The target is a uracil-DNA glycosylase-like domain-containing protein from Legionellales.

Target sequence: MSLSNDQVGVLQAMGIDVWRSNQSTESEYTSEINDSIYRVVHTRCEESGISWMWFLGDSEPTTAELKLLTKIIKAVKLQIIERQCMSLCELQDAQPHVFIALGVAAMQIFLEDSEDMHIGWRGQHDLANRLLVTHPLSDMLDQPVCKKIVWRDLQALQADTLAG

Starting binder sequence: SNYSDEEARAIRRTLRRVGFRMVLKGEYTLDELVALMEASPELAEFAGWFRRIYERIAARHRRRRQ

Folding the sequences together gives this model.
Amino acid sequence: MSLSNDQVGVLQAMGIDVWRSNQSTESEYTSEINDSIYRVVHTRCEESGISWMWFLGDSEPTTAELKLLTKIIKAVKLQIIERQCMSLCELQDAQPHVFIALGVAAMQIFLEDSEDMHIGWRGQHDLANRLLVTHPLSDMLDQPVCKKIVWRDLQALQADTLAG
Amino acid sequence: SNYSDEEARAIRRTLRRVGFRMVLKGEYTLDELVALMEASPELAEFAGWFRRIYERIAARHRRRRQ
């Protein structure tokens, strides 16, 4: 359904001129809160056009972790579009169809104290229409059972994206 | 609340996106934007939440930079 109409309504209610924000360059805001420290891998399903954003948090992944992630992305039949560091503003602007948080700790920055996310949490969220919280890559390397759990959850999520 | 769960989630999603950008770009201070929300019958119920989440995210980000 049209969440765009609700979004326009919110902006109009706030009295904010959307065109004014388009005249600012994003490279000019220099607050420390908006530096680009969050690691993300953007992927896309070529068959459906649906984008999946993989959020790794603020730590540089190891070579082994990147190899594992590449295998996982290939197994769910996605193409890697780009690896990048993103700011908080960019993360909240991205609005991917699917957002994969690799670890609860990676998500912690965005959560209220009242939100109780756990490994395996899946649903709609403020950050993305379809959010999955799962094991970090390091857990998957250390504990093979974690790979099985992640794979099961990713297959279920992929089926949900194809159904609609 | 004046909104269904689905509607409130959509509004919070928009406020995270647009509200953070406006404060970070200096177009409004946090206090100014919260005051605008408080004055709006449609958004007043989100004003406290927005201040809390903005301040929390900012504090958590500063800790992670160290």

All structures and binding outcomes here are computed predictions, not measurements.

## Round 1: Ile53Gln and Arg60Tyr

With Ile53Gln and Arg60Tyr, the binder is predicted to bind more tightly than the starting design. Both sit in its third helix. Ile53 rests against target Glu112, whereas Gln53 lies against target Phe110 and hydrogen-bonds to its backbone. Tyr60 gives up arginine's salt bridge to target Asp113 and bonds to the target backbone, but keeps touching Ile109 and hydrogen-bonds to Asp58. The pose shifts, and neither edit can be credited alone. Both are carried forward.

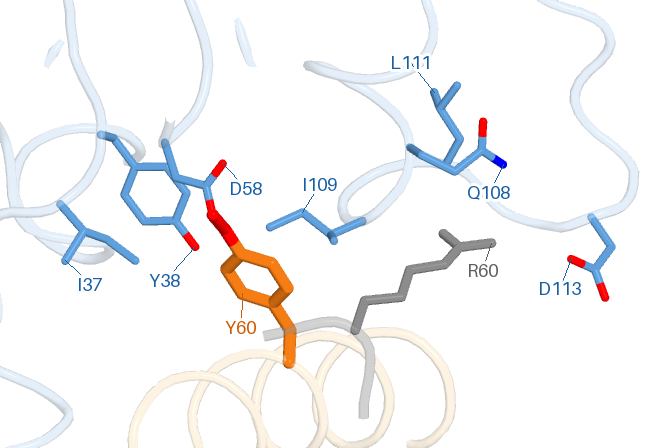
Arg60Tyr is shown near target Asp58, Ile109 and Asp113, with the old side chain gray, the new one orange and target residues blue. Here and below, any dashes link polar atoms that lie close in one sampled model; the text follows the consensus of the predictions, so the two can differ.

## Round 2: Arg13Pro

Arg13Pro, in the binder's first helix, is predicted to bind far more weakly than the best design so far. Arg13 lies against target Gln95, while proline touches Asp126 instead. The pose moves, and binder Arg9 loses target Gln124 and His125. Proline lacks the backbone hydrogen that a helix relies on, so it probably disturbs this whole stretch. Arg13 stays.

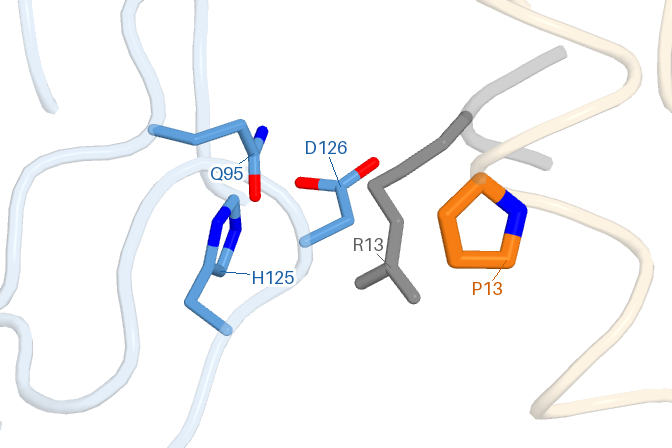
Arg13Pro is shown with target Gln95, His125 and Asp126.

## Round 3: Phe20Tyr and Arg56Ser

Pairing Phe20Tyr with Arg56Ser makes predicted binding much weaker, and no reliable complex emerges. In the best design so far, Phe20 meets target Leu88, while Arg56 touches target Ile109, bonds to the Leu111 backbone and forms a salt bridge with Asp113. Serine is short and uncharged, and tyrosine brings a hydroxyl to a nonpolar contact. Either could be responsible, and both are dropped.

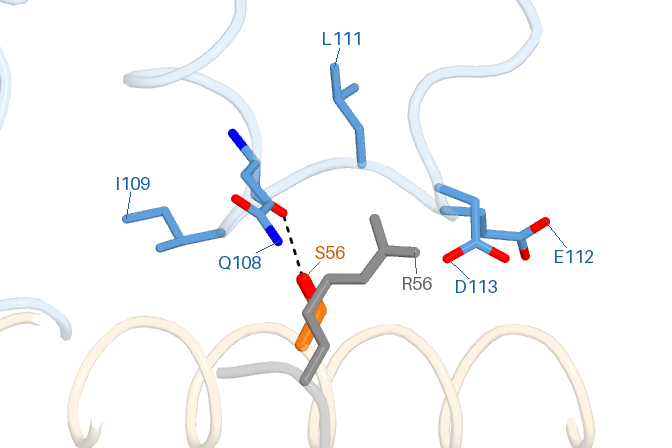
Arg56Ser is shown with target Ile109, Leu111 and Asp113.

## Round 4: Arg13Gln and Tyr60Lys

The variant with Arg13Gln and Tyr60Lys is predicted to bind far more weakly, with no dependable placement on the target. The edits alter the first helix's contact with target Gln95 and remove the ring that lies against target Asp58 and Ile109. Lysine could in principle pair with the aspartate, but it offers no broad, flat surface. The two effects cannot be separated, and neither edit is kept.

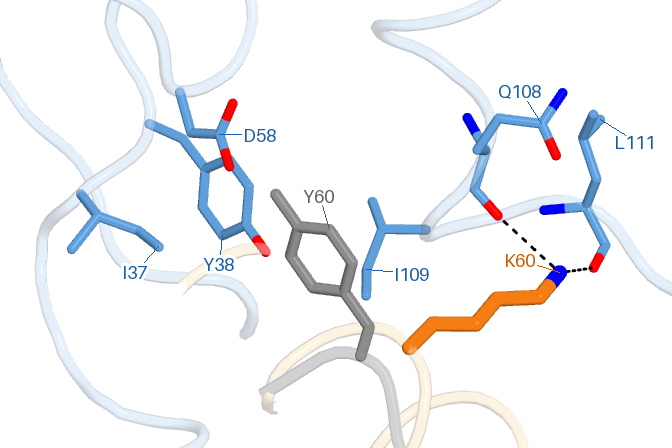
Tyr60Lys is shown with target Tyr38, Asp58 and Ile109.

## Round 5: Lys25Asn and Glu27Gln

Lys25Asn and Glu27Gln together give a binder predicted to bind more tightly. Position 25, late in the first helix, only grazes the target as either residue. In the adjoining loop, Glu27 makes little contact, but Gln27 hydrogen-bonds to the backbone of target Val18 and Arg20 and lies against Arg20 and Asn22. Binder Gly26 also gains a backbone bond to target Gln23. Neutral amides may let this turn settle closer, though the pair does not reveal which edit matters. Both are carried forward.

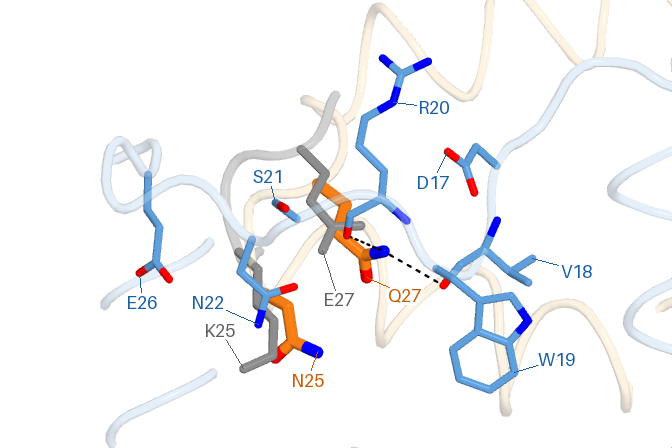
Glu27Gln and Lys25Asn are shown with target Val18, Arg20 and Asn22.

## Round 6: Asn25Asp and Ile57Val

Predicted binding becomes much weaker with Asn25Asp and Ile57Val. Asp25 loses even the glancing contact that asparagine makes. In the third helix, Ile57 reaches target Ile33, Leu88 and Ile109, but valine, one carbon smaller, no longer reaches Ile109. A less well filled hydrophobic patch is a plausible cause, although the new negative charge may contribute. Both edits are discarded.

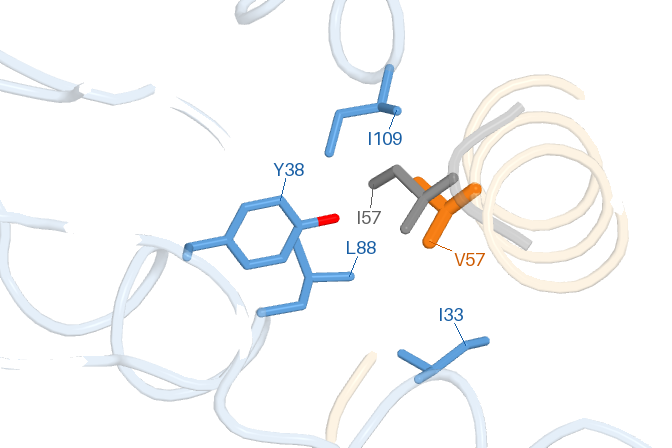
Ile57Val is shown with target Ile33, Leu88 and Ile109.

## Round 7: Tyr54Val

Tyr54Val is predicted to bind about as tightly as the best design so far. From the third helix, Tyr54 hydrogen-bonds to target Thr30 and touches Ile33, while valine makes no lasting contact. These interactions evidently add little in this design, so a visible hydrogen bond need not be an important one. With no gain from the edit, Tyr54 stays.

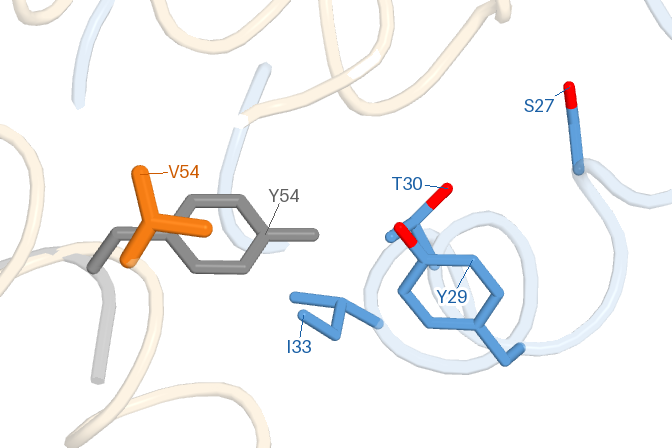
Tyr54Val is shown with target Thr30 and Ile33.

## Round 8: Arg9Phe and Arg65His

A binder bearing Arg9Phe and Arg65His is predicted to bind far more weakly. In the first helix, Phe9 still touches target Gln124 and His125 but cannot make arginine's hydrogen bond to Gln124, and nearby binder Arg12 loses its salt bridge to target Asp126. Near the binder's C-terminus, His65 trades a salt bridge with target Asp35 for simple contact with Glu32. Losing positive charge beside acidic residues at both ends may explain the decline. Neither edit is kept.

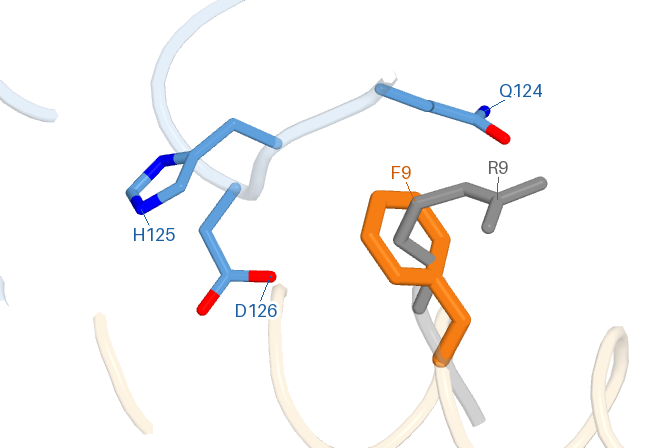
Arg9Phe is shown with target Gln124, His125 and Asp126.

## Round 9: Gln27Glu

Gln27Glu restores the original loop residue and leaves predicted binding essentially unchanged. The bonds to the backbone of target Val18 and Arg20 disappear, and glutamate merely brushes target Ser24, while binder Arg21 regains a salt bridge to target Asp93. The glutamine's contacts therefore seem dispensable, which suggests that Lys25Asn mattered more in round 5, although its own sparse contacts do not show why. Gln27 is retained.

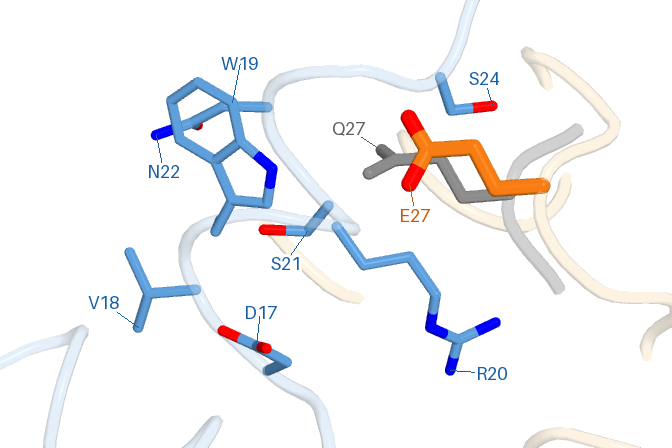
Gln27Glu is shown with target Val18, Arg20 and Ser24.

## Round 10: Arg16Lys and Tyr60Glu

With Arg16Lys and Tyr60Glu, the design is predicted to bind much more weakly and finds no convincing pose. Arg16, in the first helix, hydrogen-bonds to target Gln92, touches Leu127 and forms a salt bridge with Asp126. Lysine keeps the charge but lacks the broad guanidinium group that can serve several partners. Glu60 would put a negative charge beside target Asp58, which may repel it. Both edits are set aside.

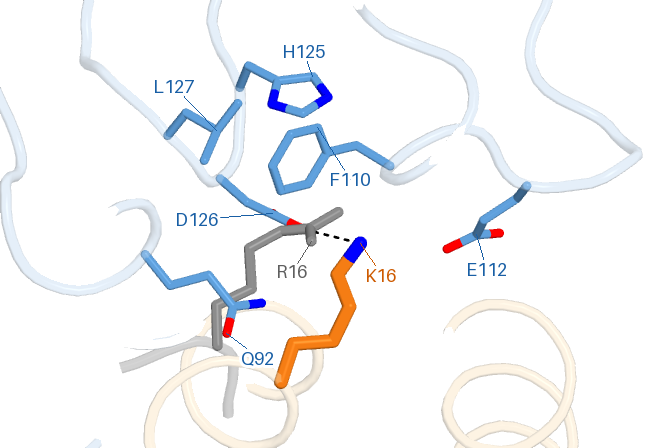
Arg16Lys is shown with target Gln92, Asp126 and Leu127.

## Round 11: Glu42Ile and His61Leu

Glu42Ile combined with His61Leu is predicted to bind far more weakly. In a binder loop, Ile42 gains contact with target Ala13, where glutamate only skims Met14. In the third helix, His61 hydrogen-bonds to target Ser36 and Tyr38; leucine cannot, and lies against Tyr29 and Glu32 instead. Binder Phe20 also loses target Leu88. The added nonpolar contacts may be poor compensation for a polar anchor, though neither edit is tested alone. Neither is kept.

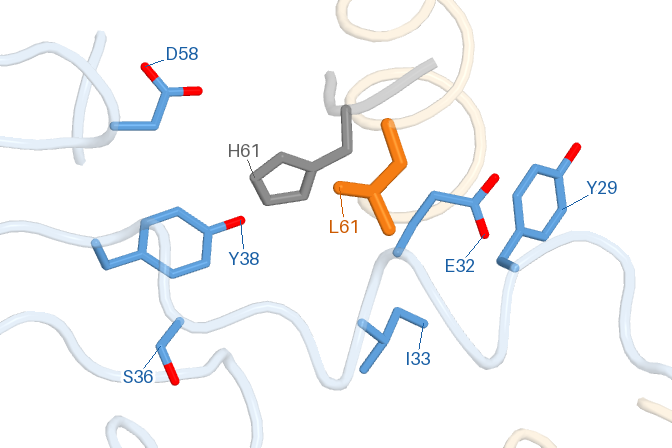
His61Leu is shown with target Tyr29, Glu32, Ser36 and Tyr38.

## Round 12: Leu24Val

Leu24Val, in the first helix, is predicted to bind more tightly. Leucine touches target Thr30, Ile33 and Asn34, whereas valine keeps Asn34 and picks up Cys89. Elsewhere, binder His61 gains a hydrogen bond to the backbone of target Glu32, and binder Leu43 meets target Val10. The shorter side chain may allow the surrounding surfaces to fit together better, despite giving up some contacts of its own. Val24 joins the best design so far.

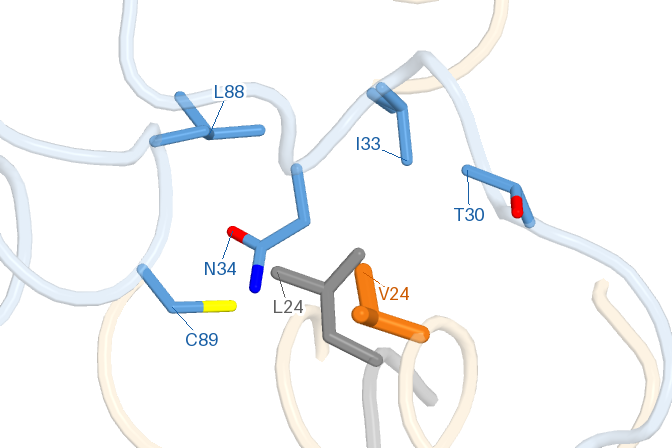
Leu24Val is shown with target Thr30, Ile33, Asn34 and Cys89.

## Round 13: Glu42His and Tyr54Leu

Introducing Glu42His and Tyr54Leu makes predicted binding much weaker. His42 reaches target Met14, where glutamate has no lasting partner, and Leu54 adds target Tyr29 to the existing Ile33 contact. These local gains do not explain the result. Farther away, however, binder Arg16 loses close contact with target Asp126 and Leu127, and binder Phe20 with target Leu88, which may matter more. Both edits are dropped.

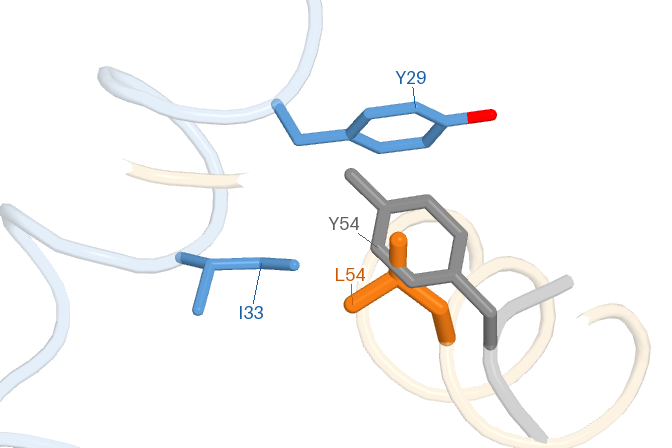
Tyr54Leu is shown with target Tyr29 and Ile33.

## Round 14: Tyr28Gln

Tyr28Gln alone is predicted to bind far more weakly, leaving no trustworthy pose. Tyr28 projects from the loop after the first helix onto target Ile16 and Arg20. An aromatic ring suits both a branched hydrocarbon and the long side chain of arginine, and the smaller, polar glutamine probably cannot cover them in the same way. Tyr28 stays.

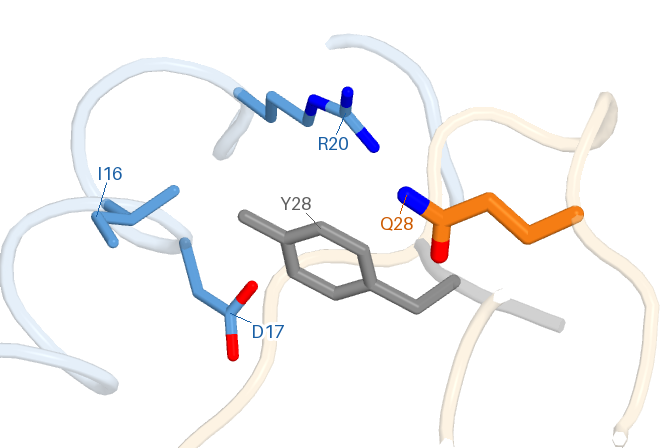
Tyr28Gln is shown with target Ile16, Asp17 and Arg20, the variant laid onto the earlier design's pose.

## Round 15: Ile57Asp

With Ile57Asp, the binder is predicted to bind much more weakly, and its position on the target becomes uncertain. Ile57 sits among target Ile33, Leu88, Ile109 and Phe110. Aspartate would have to shed water to enter this nonpolar patch, which offers nothing to balance its charge. This likely penalty fits the suggestion from round 6 that the site needs hydrophobic bulk. Ile57 is retained.

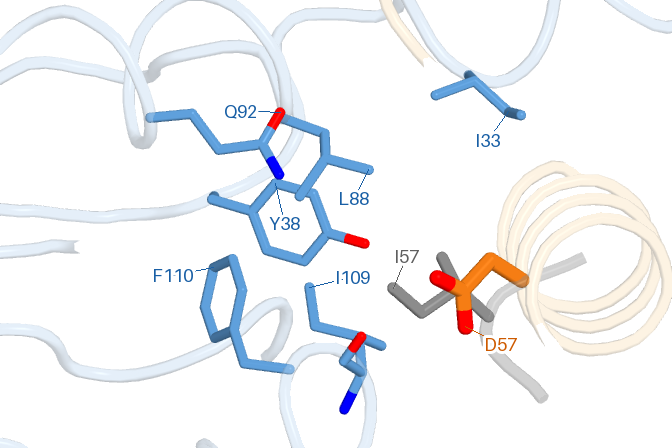
Ile57Asp is shown with target Ile33, Leu88, Ile109 and Phe110.

## Round 16: Leu15Ile and Phe20Tyr

Leu15Ile and Phe20Tyr, both in the first helix, yield a design predicted to bind far more weakly. Ile15 gains contact with target Met14, and Tyr20 touches target Leu88 and Gln92 just as phenylalanine does. Yet the pose shifts, and binder Arg9 loses target Gln124 and His125. Tyr20 also features in round 3, so its hydroxyl is a suspect, but each time a second edit clouds the cause. Neither change is kept.

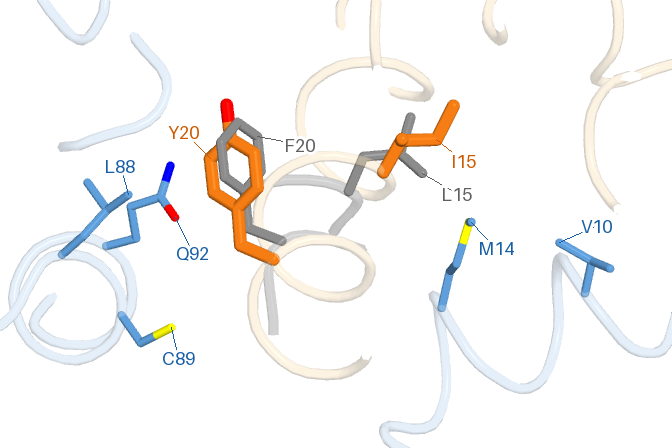
Phe20Tyr and Leu15Ile are shown with target Met14, Leu88 and Gln92.

## Round 17: Gln53Ala and Tyr60Phe

The pair Gln53Ala and Tyr60Phe is predicted to bind more weakly. Ala53 loses both the contact with target Phe110 and the bond to its backbone. Phe60 still lies against target Asp58 and Ile109 but has no hydroxyl to bond with the aspartate. The decline is milder than in the variants with lysine or glutamate at position 60, consistent with a useful ring, though their accompanying edits differ. Gln53 and Tyr60 stay.

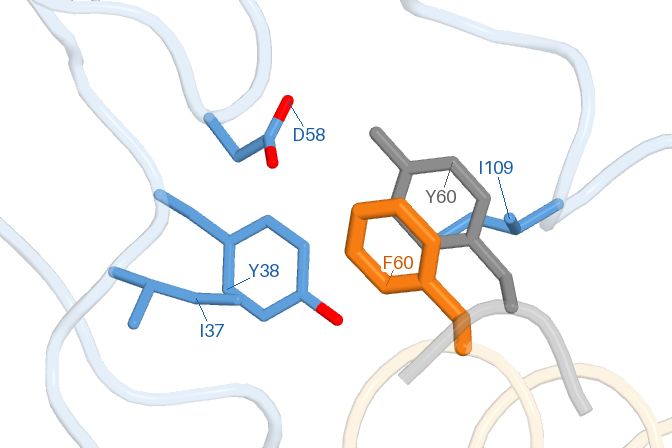
Tyr60Phe is shown with target Asp58 and Ile109.

## Round 18: Met22Glu and Arg64Lys

Met22Glu with Arg64Lys is predicted to bind far more weakly, and no credible complex forms. Met22, in the first helix, lightly touches target Asp17, so glutamate could bring like charges together. Arg64, in the third helix, lies against target Ile37 and engages Asp58 through both a salt bridge and a backbone hydrogen bond, which lysine may struggle to reproduce. Either edit could account for the loss, and both are discarded.

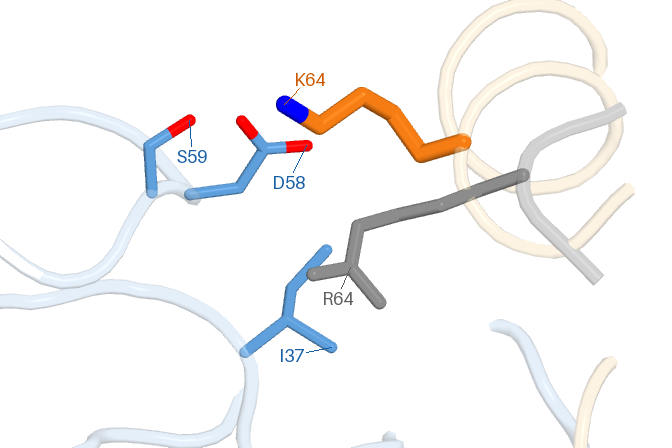
Arg64Lys is shown with target Ile37 and Asp58, the variant laid onto the earlier design's pose.

## What the predictions favor

The best design overall comes from round 12 and carries Leu24Val, Lys25Asn, Glu27Gln, Ile53Gln and Arg60Tyr. It is predicted to bind far more tightly than the starting design, with a confidently modelled interface.

Final binder sequence: SNYSDEEARAIRRTLRRVGFRMVVNGQYTLDELVALMEASPELAEFAGWFRRQYERIAAYHRRRRQ

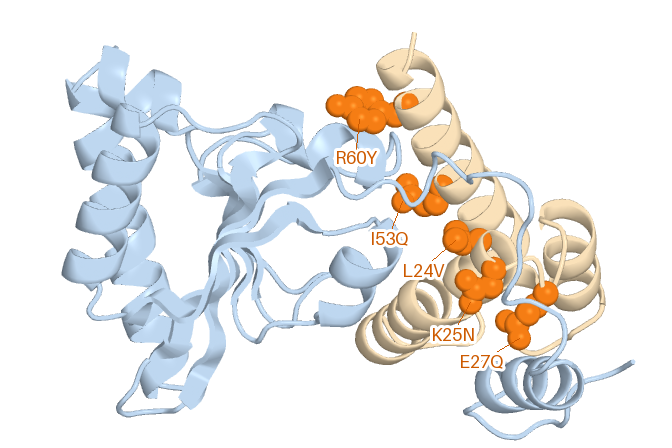
The final complex is shown with the target pale blue, the binder pale orange and the side chains that differ from the start as orange spheres.

Single edits give the clearest guidance. The predictions favor a substantial hydrophobic side chain at binder position 57, against target Ile33, Leu88, Ile109 and Phe110, and an aromatic ring at 28, against target Ile16 and Arg20. They prefer compact valine to leucine at 24, beside target Asn34 and Cys89. Positions 27 and 54 tolerate the single substitutions tried.

Paired edits point, less firmly, to a polar network around these nonpolar contacts. Binder Arg16, Arg56, Arg64 and Arg65 meet target Asp126, Asp113, Asp58 and Asp35, respectively. Binder Arg9, Gln53, Tyr60 and His61 hydrogen-bond to target Gln124, the Phe110 backbone, Asp58 and Tyr38. Phenylalanine appears to suit binder position 20, and asparagine position 25.

The predictions argue against proline at binder position 13, aspartate at 57 and glutamine in place of the ring at 28. They also suggest caution about shortening the interface arginines, placing acidic side chains near the target's aspartates, or adding peripheral contacts at the expense of the central ones.